Designing a minibinder against an Aureispira ankyrin repeat protein

The target, an ankyrin repeat domain-containing protein from an unclassified Aureispira, has this sequence: MASNLTSYNLVIHALRQGSTIDWIKLAKKIHDFPNGCDALIGRRWITNAIDCGSFQSVVWMLSQEVDLNFVDEEGYSVLHSCIDRYLPSKYTIMQLLIDYNAPIDIGTKEHQLAVNGWSPLHMAVARKDIQAVRLLLKNGANTTLRTCIDNYATAREEARYYGYLDIAALL

The starting binder has 77 residues: MNEEYKEEREEFRELYNKLQEKIEELLDEESDDGSSDSDSEEEVEFLVSQFDGLEDEMEEDYEEDDRELIEEEEEEE

Backbone model:
């Protein structure tokens, strides 16, 4: 019996280093890949790909019609997850997700600990990520949304509060 | 947003799906028959390389768009 950790690592490695043939073969062997959740920590495979996979792996997963309209238990949508990606291709993947109709203005559930009440635009401000802010604005992000914490602030009000004047000027 | 790329992406998706279906057919024939030879394996490898090329081309297009956005902001400053 293969462990859940072993199966998880195999898929993660393929998302990072593999190609289309690897993903097709994995989809034939693993019932919950790519349209479900991993068996180790219960994250959706699309979120794992956004977090640590190649641009090509995300393209392939989008061709498999995976759901993009979810918010996970920590309040992350696919765009929130992408803002926290630290690997190459972050902004190209962000635009790719938007082009495949990922919701831009999706708020979090009322979960209190991670992305509580933040839109992707709020999160980009909180991360001091001016390029993500520009990209979200280019794609029509709603600047009037307010958080459900921290005095119910708009993204501009958050940027001003933290002294991010270059970001505030965009908003 | 990038409305000019919508038609191109739809054509890309159609070709991508067609190639994937063909690869899956060839893989299923190898599994069922068990008598595949090097010619079938070469055809699969060729088709997969075309898939990978399409995905790489798409990434290059997105990188070009990203670069243009940054350059436009710098010129206005």
């Amino acid at each position: 019996m293969a462990s859940n950790l072993t199966s998880y690592n195999l898929v993660i490695h393929a998302l990072r280093q593999g190609s289309t043939i690897d993903w097709i073969k994995l989809a034939k062997k693993i019932h919950d890949f790519p349209n479900g959740c991993d068996a180790l920590i219960g994250r959706r495979w699309i979120t794992n790909a956004i977090d640590c996979g190649s641009f090509q792996s995300v393209v392939w997963m989008l061709s498999q019609e995976v759901d993009l309209n979810f918010v996970d238990e920590e309040g992350y949508s696919v765009l929130h997850s992408c803002i926290d990606r630290y690997l190459p291709s972050k902004y190209t993947i962000m635009q790719l997700l938007i082009d495949y109709n990922a919701p831009i203005d999706i708020g979090t559930k009322e979960h209190q600990l991670a992305v509580n009440g933040w839109s992707p635009l709020h999160m980009a401000v909180a991360r001091k990520d001016i390029q993500a802010v520009r990209l979200l604005l280019k794609n029509g992000a709603n600047t009037t949304l307010r958080t459900c914490i921290d005095n119910y602030a708009t993204a501009r009000e958050e940027a001003r509060y933290y002294g991010y004047l270059d970001i505030a000027a965009l908003l | 947003m990038n409305e000019e790329y919508k038609e191109e992406r739809e054509e890309f998706r159609e070709l991508y799906n067609k190639l994937q279906e063909k690869i899956e057919e060839l893989l299923d024939e190898e599994s069922d028959d068990g008598s595949s030879d090097s010619d079938s394996e070469e055809e699969v490898e060729f088709l997969v390389s075309q898939f990978d090329g399409l995905e790489d081309e798409m990434e290059e297009d997105y990188e070009e768009d990203d670069r243009e956005l940054i350059e436009e902001e710098e010129e206005e400053e």

The site is mostly helical. Binder helix 1 lies along target Ile21, Ile24, Trp60 and Asp99, while helix 2 runs from target Thr20 past Phe55, Gln56 and Gln95 to Arg134 and Lys138. All structures and binding effects here are predictions from modelled interfaces, not measurements. Substitutions are always in the binder, and each variant is compared with the parent sequence, the best design so far.

1. What does Asp66Val + Glu73Ala do? The predicted effect is positive, and this variant becomes the parent sequence. Asp66 hydrogen-bonds to target Gln131, whereas Val66 nestles against target Tyr91, Thr92 and Gln95. Ala73 gives up a salt bridge to target Arg134 but still touches it. Nonpolar contact at 66 plausibly helps, though the two substitutions are not tested separately.

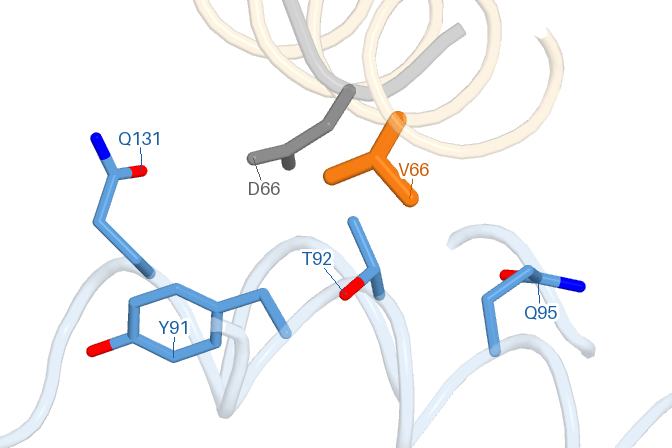
Asp66Val beside target Tyr91, Thr92, Gln95 and Gln131, with the old side chain gray, the new one orange and target residues blue. Each close-up shows one of several predicted models, with close polar atoms joined by dashes; the text goes by what most predictions agree on, which may be fewer bonds.

2. How does Arg13Tyr + Tyr16Asn + Glu24Asp compare? Predicted affinity is about unchanged, so the parent sequence stays. Asn16 loses the ring's contact with target Trp60 but hydrogen-bonds to target Gln64 and the Ser63 backbone, which may compensate. Positions 13 and 24 make little contact before or after.

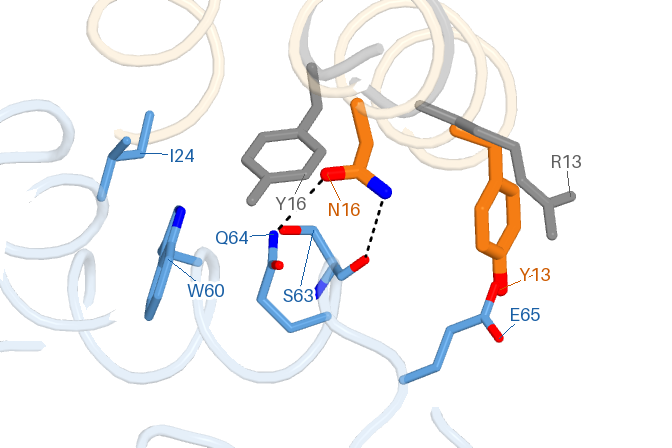
Tyr16Asn and Arg13Tyr near target Trp60, Ser63, Gln64 and Glu65.

3. What follows from Val44Leu + Phe51Val + Glu55Leu? The variant is predicted to strengthen binding and is carried forward. Leu55 trades a hydrogen bond to target Thr20 for contact with target Val59, while staying against Gln56. Val51 keeps target Thr20 but loses Trp60, and Leu44 makes no lasting contact. Removing a charge from beside a nonpolar surface is a likely, though unisolated, explanation.

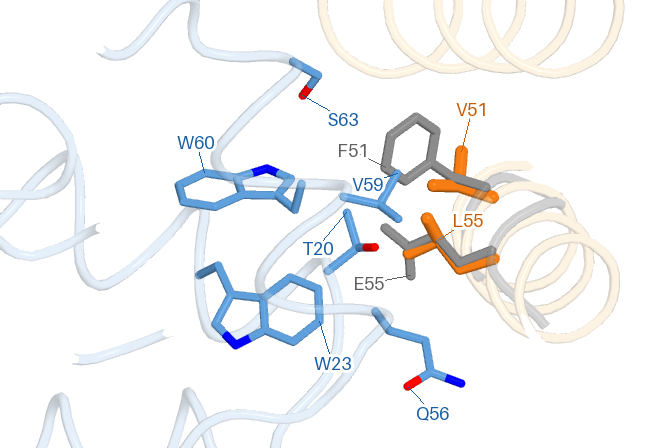
Glu55Leu and Phe51Val with target Thr20, Gln56, Val59 and Trp60.

4. Does Asp56Leu + Glu76Asp make a difference? It ranks about level and is not kept. Leu56 cannot make the hydrogen bond to target Gln56, and the shorter Asp76 loses the salt bridge to target Lys138. Neither polar link seems essential.

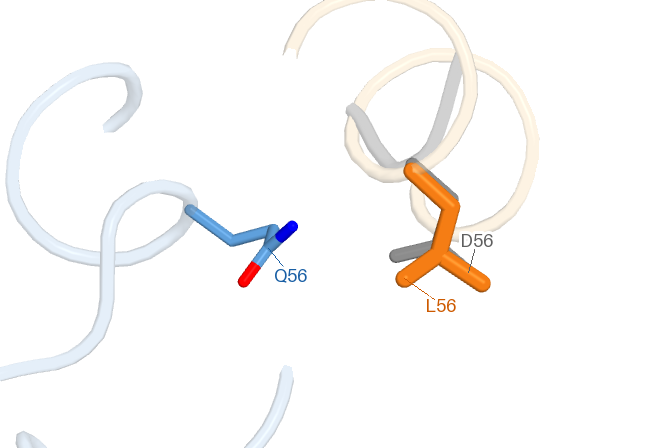
Asp56Leu next to target Gln56.

5. What about Ile23Val + Val48Asn? The predicted effect is neutral, and the parent sequence is retained. Val23 still meets target Ile24 and adds Lys25, while Asn48 rests against target Ile21 as valine does. Binder Asp52 loses its hydrogen bonds to target Thr20 at no evident net cost.

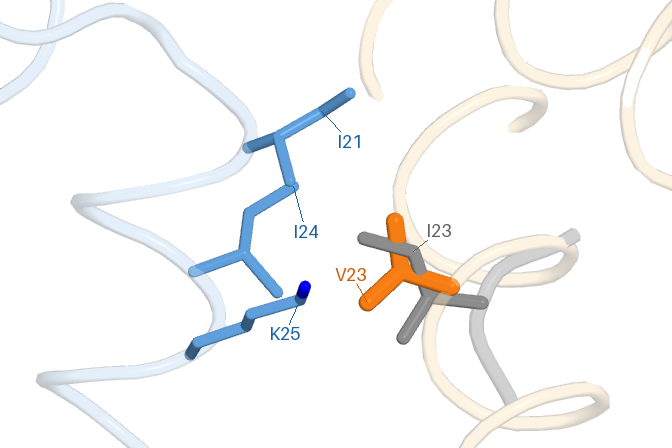
Ile23Val near target Ile21, Ile24 and Lys25, with the old binder overlaid on the new pose.

6. Where does Glu10Gln + Gln20Ile + Val48Asn rank? It scores about the same as the parent sequence, which stays. Ile20 sits more fully against target Ile24, and Asn48 hydrogen-bonds to target Ser19 and the Ile21 backbone. Position 10 remains out of contact. The contacts do not explain why these additions bring no gain.

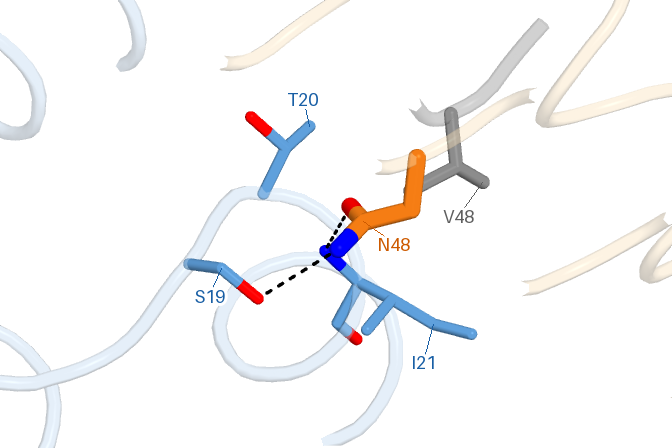
Val48Asn beside target Ser19, Thr20 and Ile21.

7. What happens with Arg9Leu + Glu77Ile? Predicted affinity decreases, and the variant is dropped. Leu9 still touches target Tyr100 but loses arginine's hydrogen bond to the target Asp99 backbone. Ile77 keeps target Leu170 but loses the salt bridge to Arg134. Nonpolar contact alone apparently cannot replace one or both of these polar links.

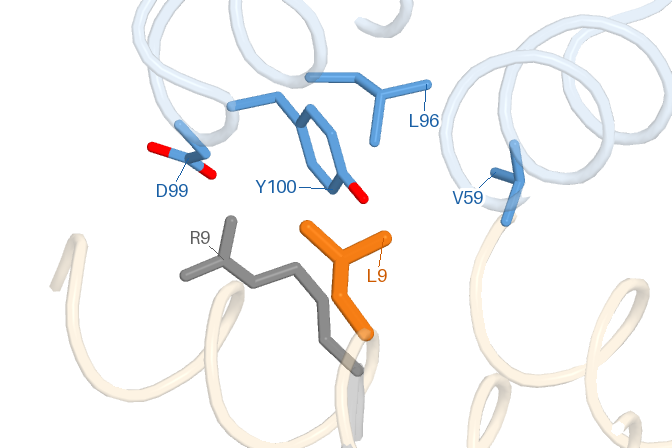
Arg9Leu with target Val59, Leu96, Asp99 and Tyr100.

8. How does Asp56Ala + Leu69Met + Ile70Leu fare? Predicted binding is essentially unchanged, so nothing is carried forward. Met69 exchanges target Leu135 for Gln95 and Lys138, while Leu70 extends from target Gln131 to Arg134 and Leu135. These similar side chains seem to share the surface differently. Losing the hydrogen bond from position 56 again shows no net penalty.

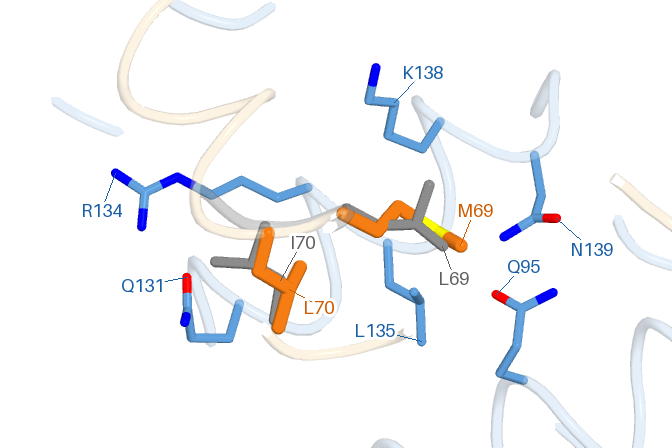
Leu69Met and Ile70Leu near target Gln95, Gln131, Arg134, Leu135 and Lys138.

9. What is the effect of Tyr5Pro + Leu55Ala? The variant ranks alongside the parent sequence and is set aside. Pro5 loses tyrosine's contact with target Asp99, and Ala55 touches target Gln56 but no longer reaches Val59. Binder Phe12 now meets that valine, which may offset the loss. Leucine's full bulk appears unnecessary at 55.

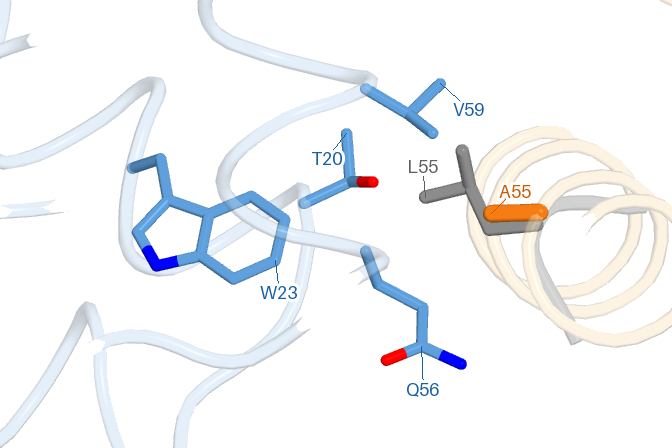
Leu55Ala with target Thr20, Trp23, Gln56 and Val59.

10. Does Leu19His + Leu55Val + Glu76Gln change the picture? The predicted effect is neutral despite a shifted pose, and the parent sequence stands. Val55 lies against target Phe55, Gln56 and Val59, another sign that several nonpolar side chains fit here. His19 loses contact with target Ile24, and Gln76 loses the salt bridge to target Lys138.

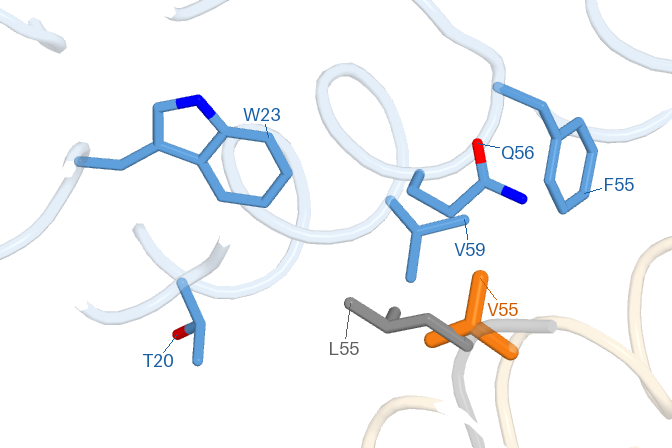
Leu55Val with target Trp23, Phe55, Gln56 and Val59.

11. What does Ile23Val + Leu27Tyr + Glu43Lys bring? Predicted affinity increases, making this the new parent sequence. Leu27 has no lasting contact, but Tyr27 spreads across target Ile21, Ile24, Lys25 and Lys28, where a ring can cover both isoleucines and lysine stems. Val23 only grazes the target and Lys43 stays clear, so tyrosine is the likeliest contributor. Binder Arg9 and Arg13 also gain salt bridges to target Asp99, which may share the credit.

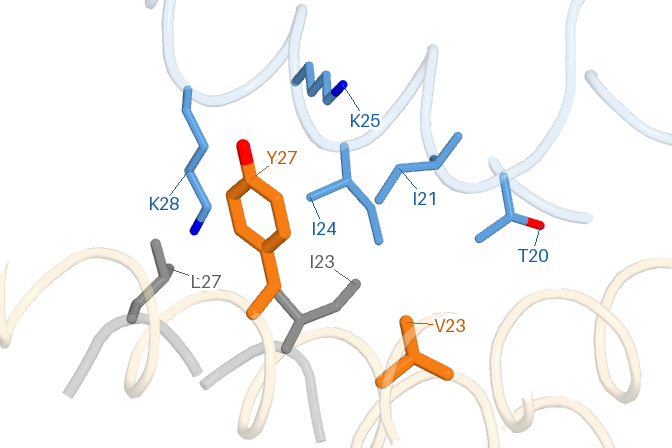
Leu27Tyr and Ile23Val near target Ile21, Ile24, Lys25 and Lys28, with the old binder overlaid on the new pose.

12. How does Arg9Met + Glu63Asp + Ile70Ala compare? It scores below the parent sequence and is discarded. Met9 touches target Val59 and Tyr100, but the pose shifts and the salt bridges from binder positions 9 and 13 to target Asp99 disappear. Asp63 keeps target Thr92, while Ala70 hardly reaches target Gln131. As in variant 7, losing Arg9 is a plausible cause.

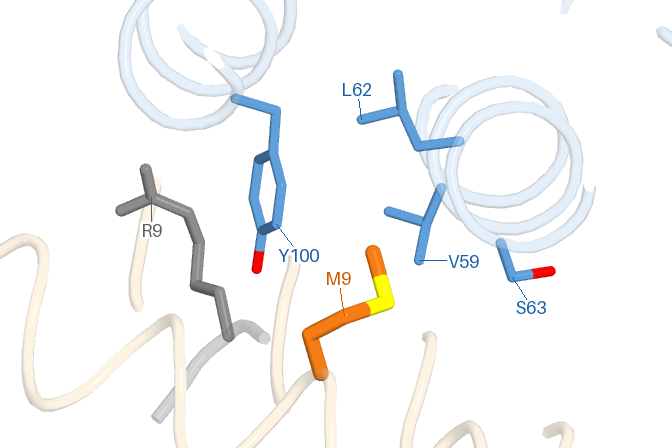
Arg9Met near target Val59, Ser63 and Tyr100, with the old binder overlaid on the new pose.

13. What comes of Arg13Ile + Tyr16Ala? Predicted affinity holds about steady, and the parent sequence remains. Ile13 keeps target Tyr100 but loses the salt bridge to Asp99. Ala16 gives up most of tyrosine's contact with target Val59, Trp60 and Ser63. New hydrogen bonds, from binder Asn17 to target Tyr100 and binder Gln20 to target Ser63, may compensate.

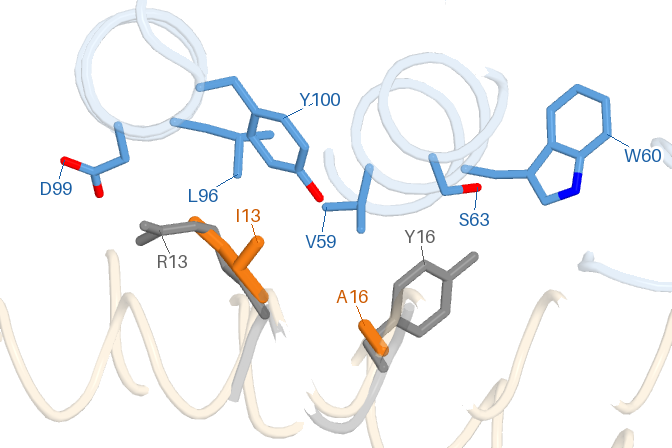
Arg13Ile and Tyr16Ala with target Val59, Trp60, Ser63, Asp99 and Tyr100.

14. What about Val23Trp + Leu69Asp + Glu77Trp? The combination is predicted to weaken binding and is not kept. Trp23 covers target Ile21, Ile24 and Lys25, and Asp69 gains a salt bridge to target Lys138. However, Trp77 loses both the salt bridge to target Arg134 and the contact with Leu170, and the pose shifts. The loss at 77 or the displacement may outweigh the gains.

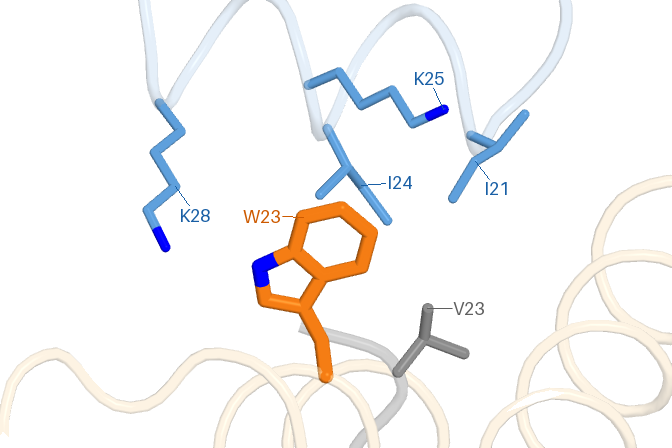
Val23Trp near target Ile21, Ile24, Lys25 and Lys28, with the old binder overlaid on the new pose.

15. Where does Leu55Asp + Glu59Pro land? It ranks far lower and is rejected. The variant cannot be placed reliably, so its contacts are unknown. In the parent sequence, Leu55 lies against target Trp23, Gln56 and Val59, while Glu59 touches target Phe55 and hydrogen-bonds to Gln56 and Ser89. Aspartate would put a charge against a largely nonpolar surface, and proline could disrupt helix 2. Either might be responsible.

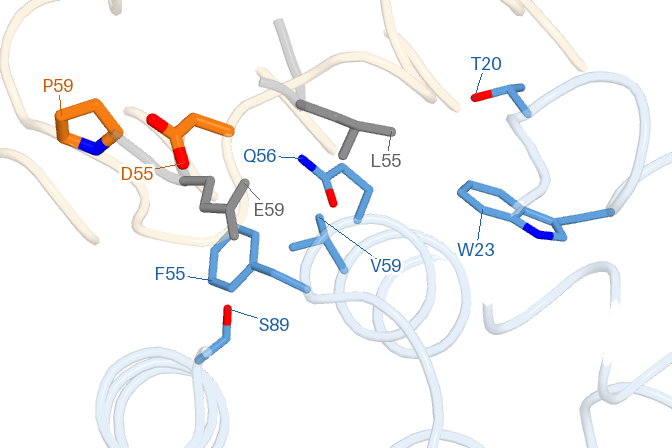
Leu55Asp and Glu59Pro near target Trp23, Phe55, Gln56, Val59 and Ser89, with the variant overlaid on the earlier design's pose.

16. What does Tyr62His + Val66Ala + Glu77Val do? The predicted effect is negative, so the parent sequence stays. His62 preserves most of tyrosine's contacts, including the hydrogen bond to target Asp99. Ala66, however, loses target Thr92 and Gln95 and only brushes Tyr91, while Val77 loses target Arg134 and Leu170. The contacts point more toward 66 and 77 than toward 62.

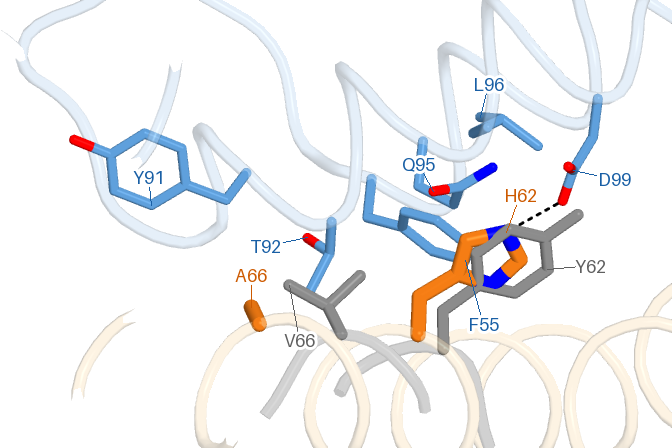
Tyr62His and Val66Ala with target Phe55, Tyr91, Thr92, Gln95, Leu96 and Asp99.

17. How does Glu24Phe + Asp56Ala + Val66Ser fare? Predicted affinity decreases, and the variant is set aside. Phe24 stays against target Ile24 and adds Lys28 but loses a hydrogen bond to Gln64. Ser66 leaves target Tyr91, Thr92 and Gln95 to hydrogen-bond with Gln131, as the original aspartate does. Since Asp56Ala is tolerated in variant 8, suspicion falls on 66, though 24 may contribute.

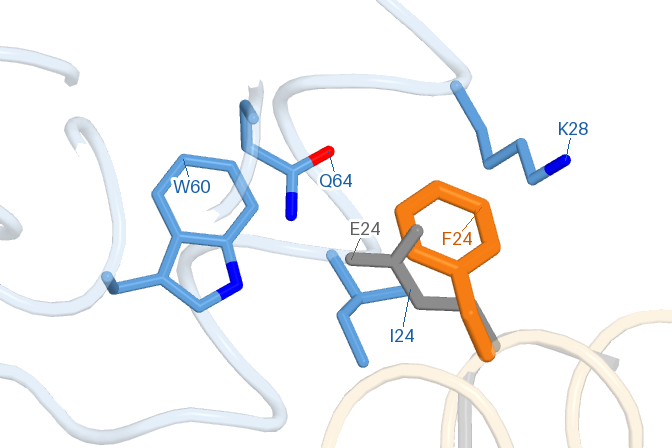
Glu24Phe beside target Ile24, Lys28, Trp60 and Gln64.

18. What follows from Tyr27Arg + Tyr62Glu? The variant scores far below the parent sequence and is dropped, with no dependable model of the complex. Arg27 would bring positive charge toward target Lys25 and Lys28. Glu62 would remove the ring lying among target Phe55, Thr92, Gln95 and Leu96 and put negative charge near Asp99. Repulsion and lost contact could explain the fall, but the substitutions cannot be separated.

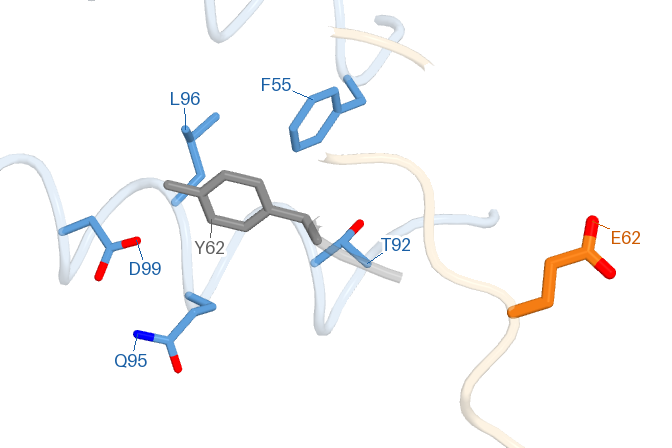
Tyr62Glu near target Phe55, Thr92, Gln95, Leu96 and Asp99, with the variant overlaid on the earlier design's pose.

The best design is variant 11, which carries Ile23Val + Leu27Tyr + Glu43Lys + Val44Leu + Phe51Val + Glu55Leu + Asp66Val + Glu73Ala. It ranks far higher than the start, and its interface is predicted with confidence.

Its sequence is: MNEEYKEEREEFRELYNKLQEKVEELYDEESDDGSSDSDSEEKLEFLVSQVDGLLDEMEEDYEEDVRELIEEAEEEE

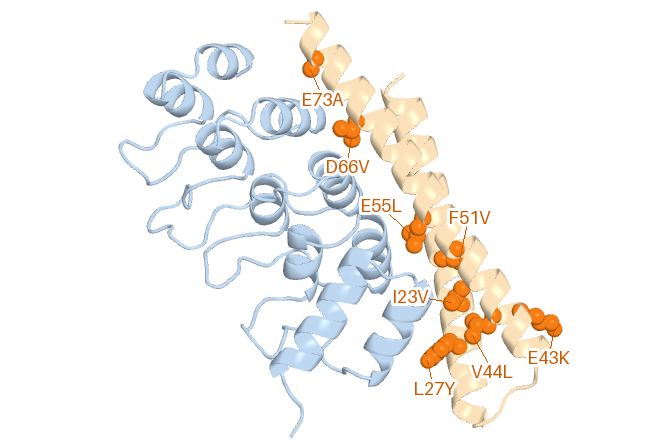
The whole final complex, with the target pale blue, the binder pale orange and side chains that differ from the start as orange spheres.

What does this target want from a binder? Because substitutions always come in groups, each preference is an inference. The predictions favor uncharged side chains at the main packing positions. These are tyrosine at binder 27, over target Ile21, Ile24, Lys25 and Lys28; a ring at 62, between target Phe55, Leu96 and Asp99; and valine at 66, against target Tyr91, Thr92 and Gln95. Binder 55, near target Gln56 and Val59, accepts leucine, valine or alanine.

They also favor complementary charges toward the ends of the binder: Arg9 near target Asp99 and Glu77 near target Arg134. Every variant replacing either ranks lower. Binder positions 13, 16, 48, 56 and 76 appear more forgiving, and extra contacts alone do not guarantee a predicted gain.

The predictions argue against small or polar side chains at binder 66 and nonpolar replacements at 9 or 77. Above all, they disfavor aspartate at 55 combined with a mid-helix proline at 59, and exchanging the tyrosines at 27 and 62 for charges that match those on the neighboring target surface.